A tryptophan in a loop of the target, a restriction endonuclease from Anaerolineae, offers a broad aromatic surface at a site otherwise assembled from short strands and neighbouring loops. The binder is an 86-residue minibinder, altered by successive substitutions, each trial being compared with the running best. All structures and outcomes described here are computational predictions, and none comes from a laboratory measurement.

The target sequence is: MAFKKQHVEKWIAAEFPGEKLVSMVASGLWTVDYSGTGSRNPGDHRRTELVASLGLDQELQISPFYSTTFYALTEKQIILGTRSGFSNRPKDIIHAAPLDGLIIHWFDDTVGPNRSRNFVTIFSDGKWRADKTGLTALGRPLKNSTADEFVKALGSHAKQVLNP

The starting binder sequence is: MNKDLDKMDSDELIKFLKKIAKENYPNGNKYLSISDDEEDDEIVYTIIIEKGGGYSAIQIIRKYDDDDDDEYEYTFTIYEDQPFDQ

A model of the two together, with the target as the first chain:
Amino acid sequence: MAFKKQHVEKWIAAEFPGEKLVSMVASGLWTVDYSGTGSRNPGDHRRTELVASLGLDQELQISPFYSTTFYALTEKQIILGTRSGFSNRPKDIIHAAPLDGLIIHWFDDTVGPNRSRNFVTIFSDGKWRADKTGLTALGRPLKNSTADEFVKALGSHAKQVLNP
Amino acid sequence: MNKDLDKMDSDELIKFLKKIAKENYPNGNKYLSISDDEEDDEIVYTIIIEKGGGYSAIQIIRKYDDDDDDEYEYTFTIYEDQPFDQ
């Protein structure tokens, strides 16, 4: 199953009775081994530089080994969770924190025909994660825009990085 | 490639895709992108391989049918020597 709002709504109702889902986005962090001495993915490099420029404490990094994740925004909190590898439904909570103090830095990159949205999420307790979500499938824009809706719903918590 | 892909979870699919990319394109910068399309009910796994003035791509689309978690289809496609977008 694709990552569907109705499944996240049911999951939120079970995990946090009485809370209402505002927005959500599928996310992840994947690496590809390079043979030889090729340069890093420009977007991955820029995301790494952003983390460094923010002075984030490496001891507070949420594990980059979670590869199939999601963010869910409710009226009270931001949740980072895992997705089931077969059903793609929300599964476990990795981290959750109140909205007050949340900052998500974001920017888009392009590699060939594909676009991705990069996130550096800083939770209110100082834990952080750098990851991304795909915006296209080989040049084809995705038909729904949960990534755009997520940034809109974050409002002032979202900070677009405009560095050329 | 249908039955074996049916038994792979997302992490196994990513490893398989990386393996195919390494075997067929041992050189060149490689970029993995995974996109989740709620309206088409599909997950799109793409590796872009840059070379010269263009790219090649390896793509797996896992398309689900209705709400059955165990029922989905695969498309496996290799795009050779594509020009970069003008």

At the outset, the binder's Leu32 and Ile34 rest on that tryptophan, Trp30. They belong to a strand that forms backbone hydrogen bonds with the target's Lys132 and Gly134, and acidic residues further along the binder meet the target's Arg83, Arg140 and Lys143.

The first trial puts isoleucine in place of the binder's Val44, a strand residue lying against the target's Ala137. According to the prediction, the variant binds no differently from the running best. Ile44 touches the same alanine, so its extra carbon seems to add little, and valine stays.

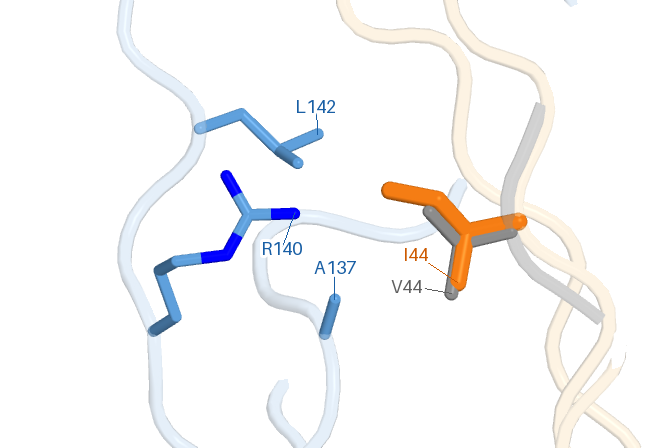
Isoleucine in place of Val44 near the target's Ala137, Arg140 and Leu142, with the old side chain gray, the new one orange and target residues blue. The close-ups each come from a single predicted structure, whose polar contacts are dashed; the text goes by what most predictions agree on, which may be fewer bonds.

The second trial places serine at Asp6, in the binder's first helix, which only grazes the target's Phe86. This variant is predicted to bind about as tightly as the running best. Serine is equally remote, suggesting that charge matters little here, and it is not kept.

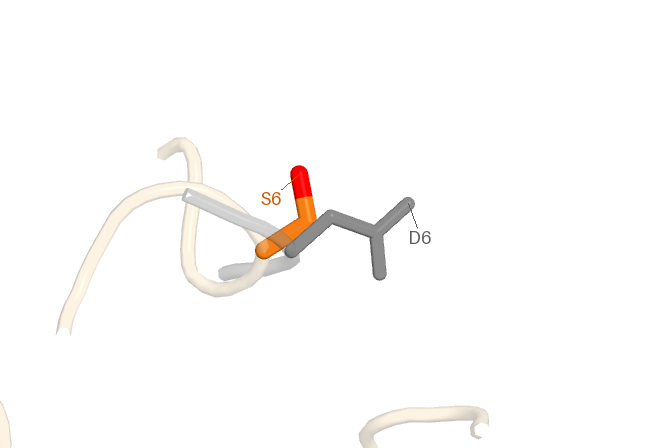
Serine in place of Asp6, with no target residue near enough to be drawn.

In the third trial, valine takes the place of Ile14, a residue of the binder's second helix at the fringe of the target's Trp30. Where this substitution is made, computed affinity is preserved. Valine settles against the ring, apparently to no net advantage, and the starting design remains the running best.

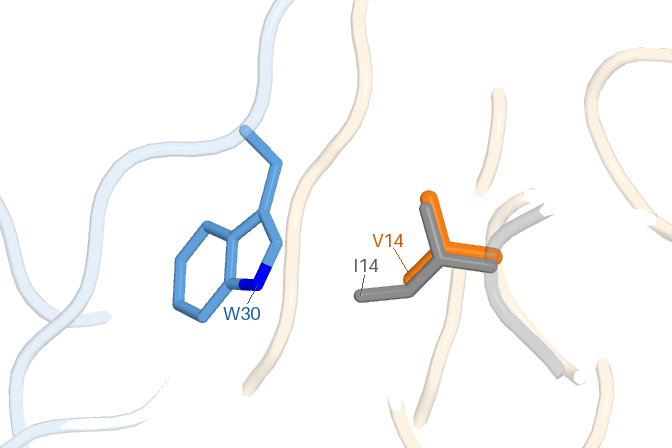
Valine in place of Ile14, beside the target's Trp30.

The fourth trial combines proline in place of Lys30, a binder loop residue resting on the target's Val32, with glutamate in place of Gln59, a strand residue just brushing the target's Ala137 and Leu138. The prediction is that this variant binds better, and it becomes the running best. Pro30 lies against both Val32 and Tyr34 of the target, and Glu59 against Leu138. The binder's Ala21 and Lys22 also gain hydrogen bonds to Tyr34. Proline's rigid ring may shape the loop so that the adjoining helix can reach this tyrosine, although the two substitutions are not separated here.

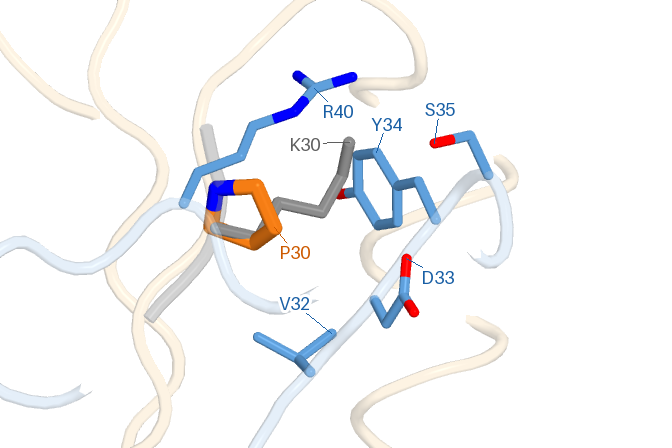
Proline in place of Lys30, with the target's Val32, Tyr34 and Arg40.

The fifth trial puts phenylalanine in place of Pro30, which sits on the target's Val32 and Tyr34. The variant is expected to bind less tightly than the running best. Phe30 leaves both partners and only skims the target's Ser39, while the binder's Ala21 and Lys22 lose hydrogen bonds to Tyr34. The position probably depends more on proline's compact shape and backbone restraint than on hydrophobic area.

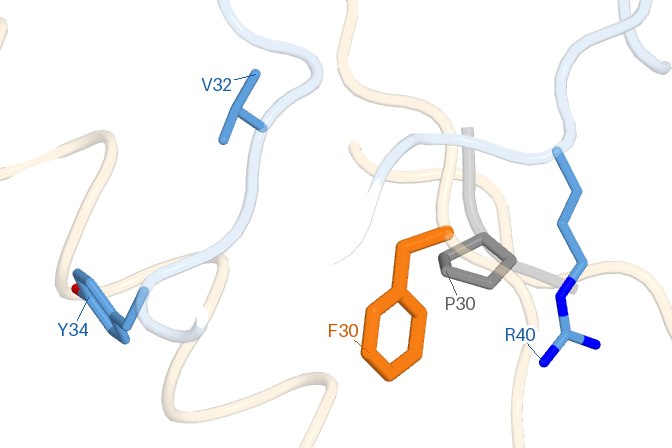
Phenylalanine in place of Pro30, with the target's Val32, Tyr34 and Arg40.

The sixth trial introduces asparagine in place of Tyr25, isoleucine in place of Leu32 and serine in place of Glu39. The backbone of Tyr25 bonds to the target's Tyr34, Leu32 contacts the target's Trp30, Val32 and Lys132, and Glu39 leans on the target's Lys143. With these substitutions, predicted affinity falls steeply. The binder shifts on the target: Asn25 has no stable partner, Ile32 moves to Tyr34, and Ser39 is left at the margin. Branching close to the backbone may fit poorly at position 32, but any of the three could be responsible.

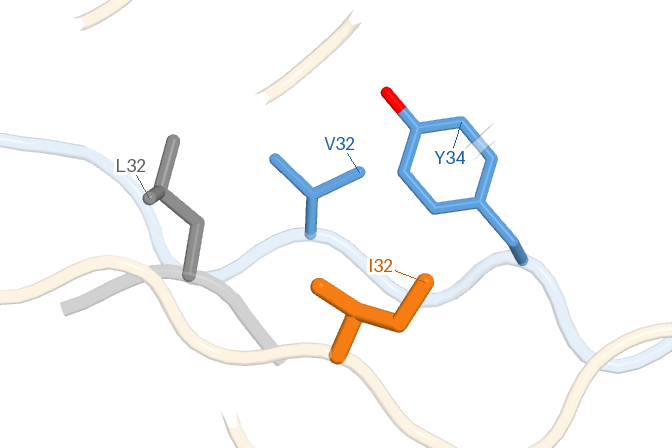
Isoleucine in place of Leu32 near the target's Val32 and Tyr34, with the old binder laid onto the new pose.

The seventh trial tests leucine in place of Asp36, a binder strand residue that forms a salt bridge with the target's Arg83 and hydrogen bonds with its Asn88 and Phe3 backbone. According to the prediction, the variant binds worse than the running best. Leu36 nestles against the target's Ala2, Phe3 and Ala26, but makes none of the polar interactions. Leucine resembles aspartate in shape, so the missing carboxylate is the likely cause.

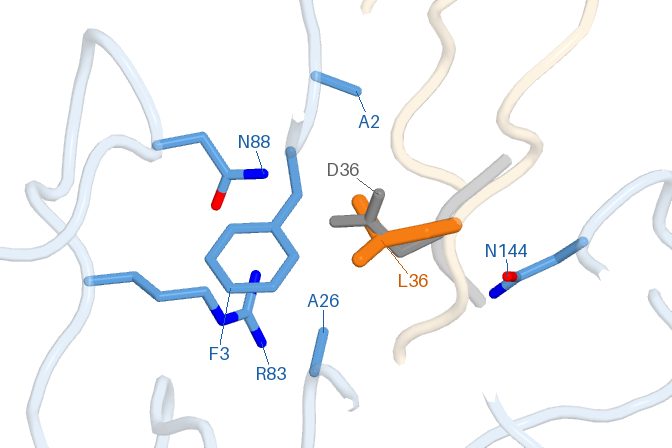
Leucine in place of Asp36, among the target's Phe3, Ala26, Arg83 and Asn88.

The eighth trial pairs aspartate in place of Ser35 with alanine in place of Val44. The serine touches the target's Gly134 and Leu142 and bonds to the backbone of its Thr136, while the valine covers its Ala137. Predicted binding is about as tight as that of the running best, which is retained. Asp35 now contacts Ala137 and Leu142, and Ala44 hardly reaches the target. The backbone link from the binder's Ile34 to Gly134 is lost, perhaps offset by a new one from its Glu39 to the target's Lys143.

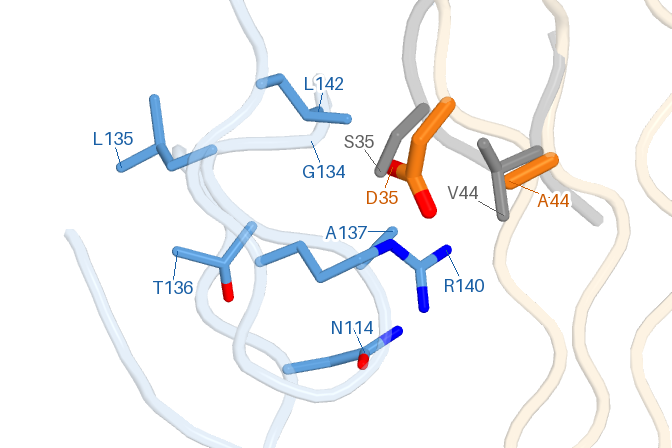
Aspartate in place of Ser35 and alanine in place of Val44, with the target's Gly134, Thr136, Ala137 and Leu142.

In the ninth trial, methionine stands in place of Pro26, a loop residue scarcely touching the target's Tyr34, and isoleucine in place of Tyr31, which lies against the target's Asn41 and Val111 and bonds to its Asp109 and Ser116. Modelled affinity slips. Met26 finds no lasting partner, Ile31 only grazes the target's Arg40 and Asn41, and the binder's helix loses hydrogen bonds to Tyr34. Isoleucine lacks tyrosine's reach and hydroxyl, and removing proline may loosen the loop, so either could contribute.

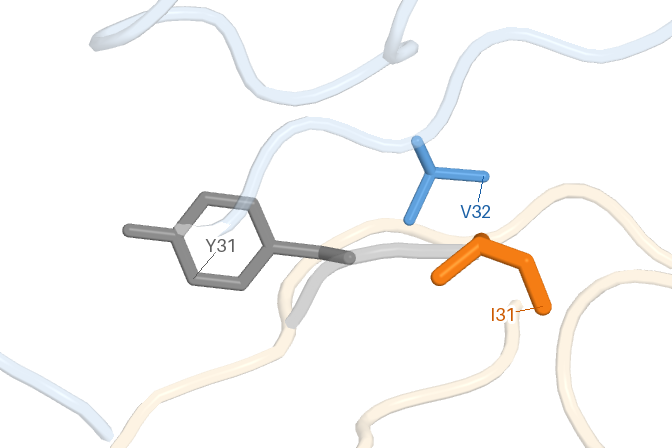
Isoleucine in place of Tyr31 near the target's Val32, with the old binder laid onto the new pose.

The tenth trial puts aspartate in place of Ser10, a helix residue bonded to the backbone of the target's Gly85, and tyrosine in place of Ile48, a strand residue fitted among the target's Val111, Pro113, Asn114 and Leu138. The prediction has this variant binding worse than the running best. Asp10 keeps the backbone link but not serine's side-chain bond, and Tyr48 loses Val111 and Leu138. Aspartate cannot donate a hydrogen bond as serine does, and a flat ring may suit this patch less well than a branched chain.

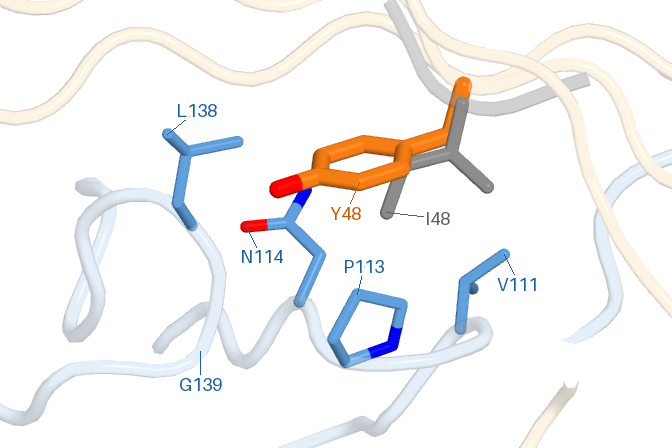
Tyrosine in place of Ile48, with the target's Val111, Pro113, Asn114 and Leu138.

The eleventh trial brings lysine in place of Pro30, alanine in place of Ser35 and phenylalanine in place of Tyr64. The proline rests on the target's Val32 and Tyr34, the serine bonds to its Thr136 backbone, and the tyrosine to its Met1 and Phe86 backbones. The variant is computed to bind less tightly than the running best. Without their hydroxyls, Ala35 and Phe64 merely touch Gly134 and Met1, respectively. Lys30 barely reaches the target, and the binder's Ala21 and Lys22 let go of Tyr34. Since Glu59 is still present, this hints that proline underlies that contact.

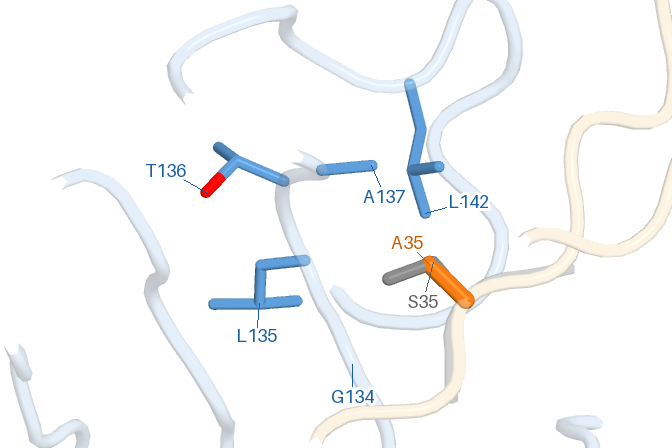
Alanine in place of Ser35, with the target's Gly134, Thr136 and Leu142.

The twelfth trial has valine in place of Ala21, whose backbone bonds to the target's Tyr34, leucine in place of Pro30, on the target's Val32 and Tyr34, and aspartate in place of Glu59, on the target's Leu138. Where these are made, predicted affinity declines. Val21 and Asp59 keep their predecessors' contacts, but Leu30 moves to the target's Trp30, and Lys22 of the binder loses its bond to Tyr34. The absence of proline is again a plausible cause, though it is not isolated.

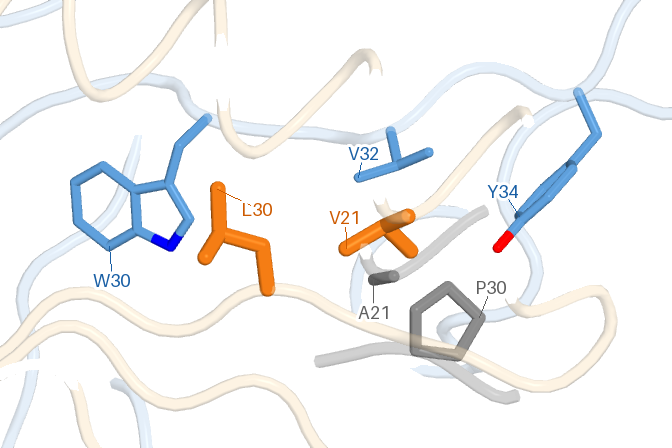
Leucine in place of Pro30 and valine in place of Ala21 near the target's Trp30, Val32 and Tyr34, with the old binder laid onto the new pose.

The thirteenth trial puts glycine in place of Asp41, which begins the binder's second strand, bonding to the backbone of the target's Ala2 and forming a salt bridge with its Lys4. According to the prediction, the variant binds better, and it becomes the running best. Gly41 gives up both interactions, and the binder's Asp36 loses its bond to the target's Phe3, while Tyr64 gains contact with Ala2. These contacts do not explain the gain, though glycine may ease the turn into the strand.

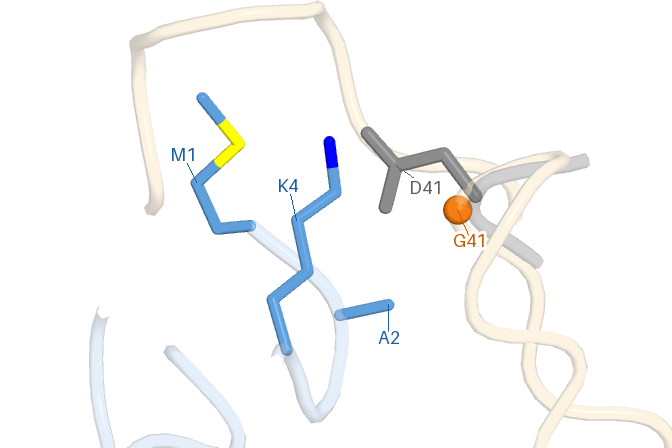
Glycine in place of Asp41, with the target's Met1, Ala2 and Lys4.

The fourteenth trial combines glutamate in place of Asp36, which engages the target's Ala26, Arg83 and Asn88, with leucine in place of Ile49, a strand residue on the edge of the target's Tyr34. The variant is expected to bind far less tightly than the running best. Glu36 retains Arg83 and Asn88 but leaves Ala26, Leu49 has no steady contact, and the binder's helix loses bonds to the target's Thr31 and Tyr34. The longer acid may displace the binder, or leucine may disturb the packing behind the helix.

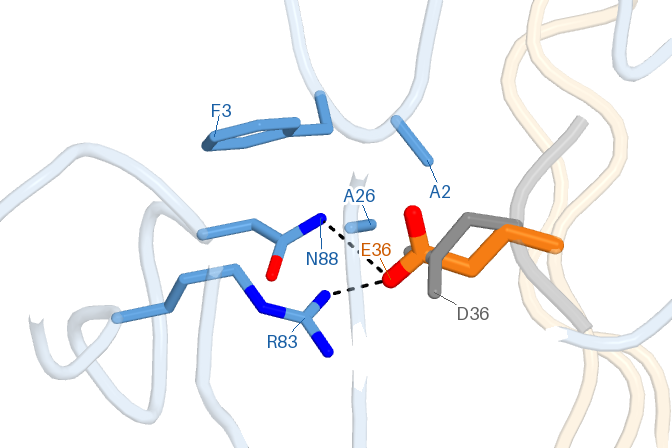
Glutamate in place of Asp36, with the target's Ala26, Arg83 and Asn88.

The fifteenth trial tests tyrosine in place of Lys22, which lies along the target's Tyr34 and bonds to its backbone, and arginine in place of Glu42, a strand residue loosely approaching the target's Ala2 and Arg140. Computed affinity slips. Tyr22 still touches Tyr34 but lacks the hydrogen bond, and Arg42 brings positive charge close to Arg140. The lost bond and the repulsion could each account for the decline.

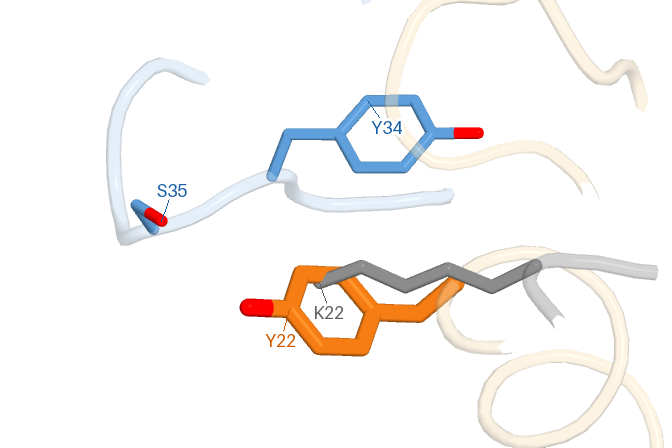
Tyrosine in place of Lys22, beside the target's Tyr34 and Ser35.

The sixteenth trial introduces tryptophan in place of Tyr64, glutamate in place of Asp67 and leucine in place of Phe84. The tyrosine contacts the target's Met1, Ala2, Phe86 and Ser87, the aspartate has no regular partner, and the phenylalanine rests on the target's Gly112. The prediction is that this variant binds better, making it the running best. Trp64 keeps only Met1 and Ala2, Glu67 remains free, and Leu84 stays on Gly112. Elsewhere, the binder's Asn29 bonds to the target's Asn41, and its Tyr31 reaches the target's Gly43 and Asp44. The gain may reflect this resettling, and no single substitution can be credited.

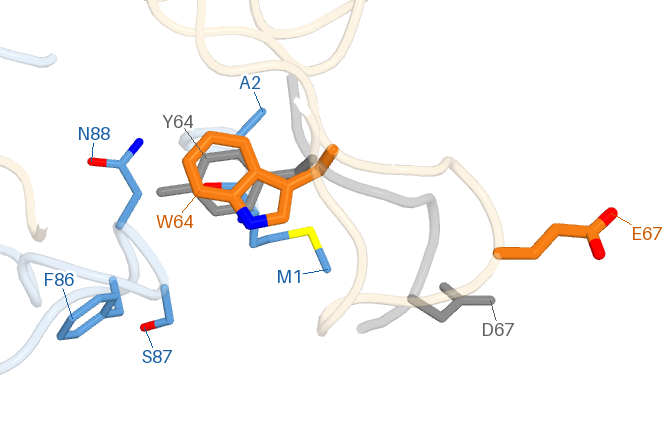
Tryptophan in place of Tyr64 and glutamate in place of Asp67, with the target's Met1, Ala2, Phe86 and Ser87.

This design, carrying Pro30, Gly41, Glu59, Trp64, Glu67 and Leu84, is the best overall. It is predicted to bind far better than the starting design, with a confidently modelled interface.

Its sequence is: MNKDLDKMDSDELIKFLKKIAKENYPNGNPYLSISDDEEDGEIVYTIIIEKGGGYSAIEIIRKWDDEDDDEYEYTFTIYEDQPLDQ

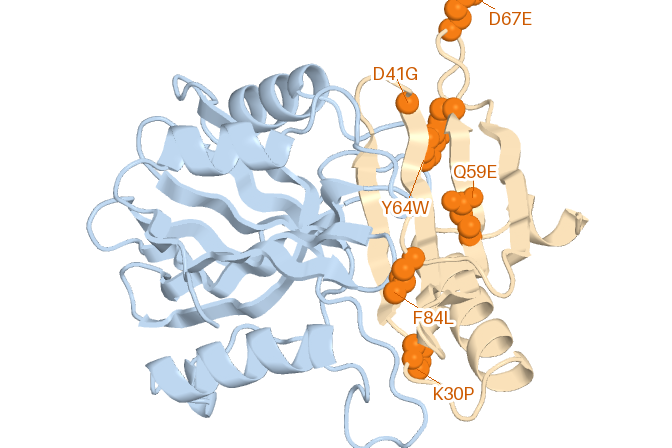
The whole final complex, with the target pale blue, the binder pale orange and side chains that differ from the start as orange spheres.

Taken together, the predictions favor a binder that holds the target's Tyr34, with proline at position 30 and hydrogen bonds from Ala21 and Lys22. Every variant that loses the bond from Lys22 fares worse. They also favor aspartate at binder position 36, facing the target's Arg83 and Asn88, acidic residues towards its Arg140 and Lys143, and glycine at binder position 41. On evidence from combined substitutions, the binder does best to keep Leu32 on the target's Trp30, Tyr31 and Ile48 around its Val111, and Ser10 at its Gly85. Binder positions 6, 14 and 44 tolerate the modest changes tried. The predictions argue against exchanging Pro30 for a larger residue or making position 36 hydrophobic and, less certainly, against lengthening that acid or placing a positive charge beside the target's Arg140.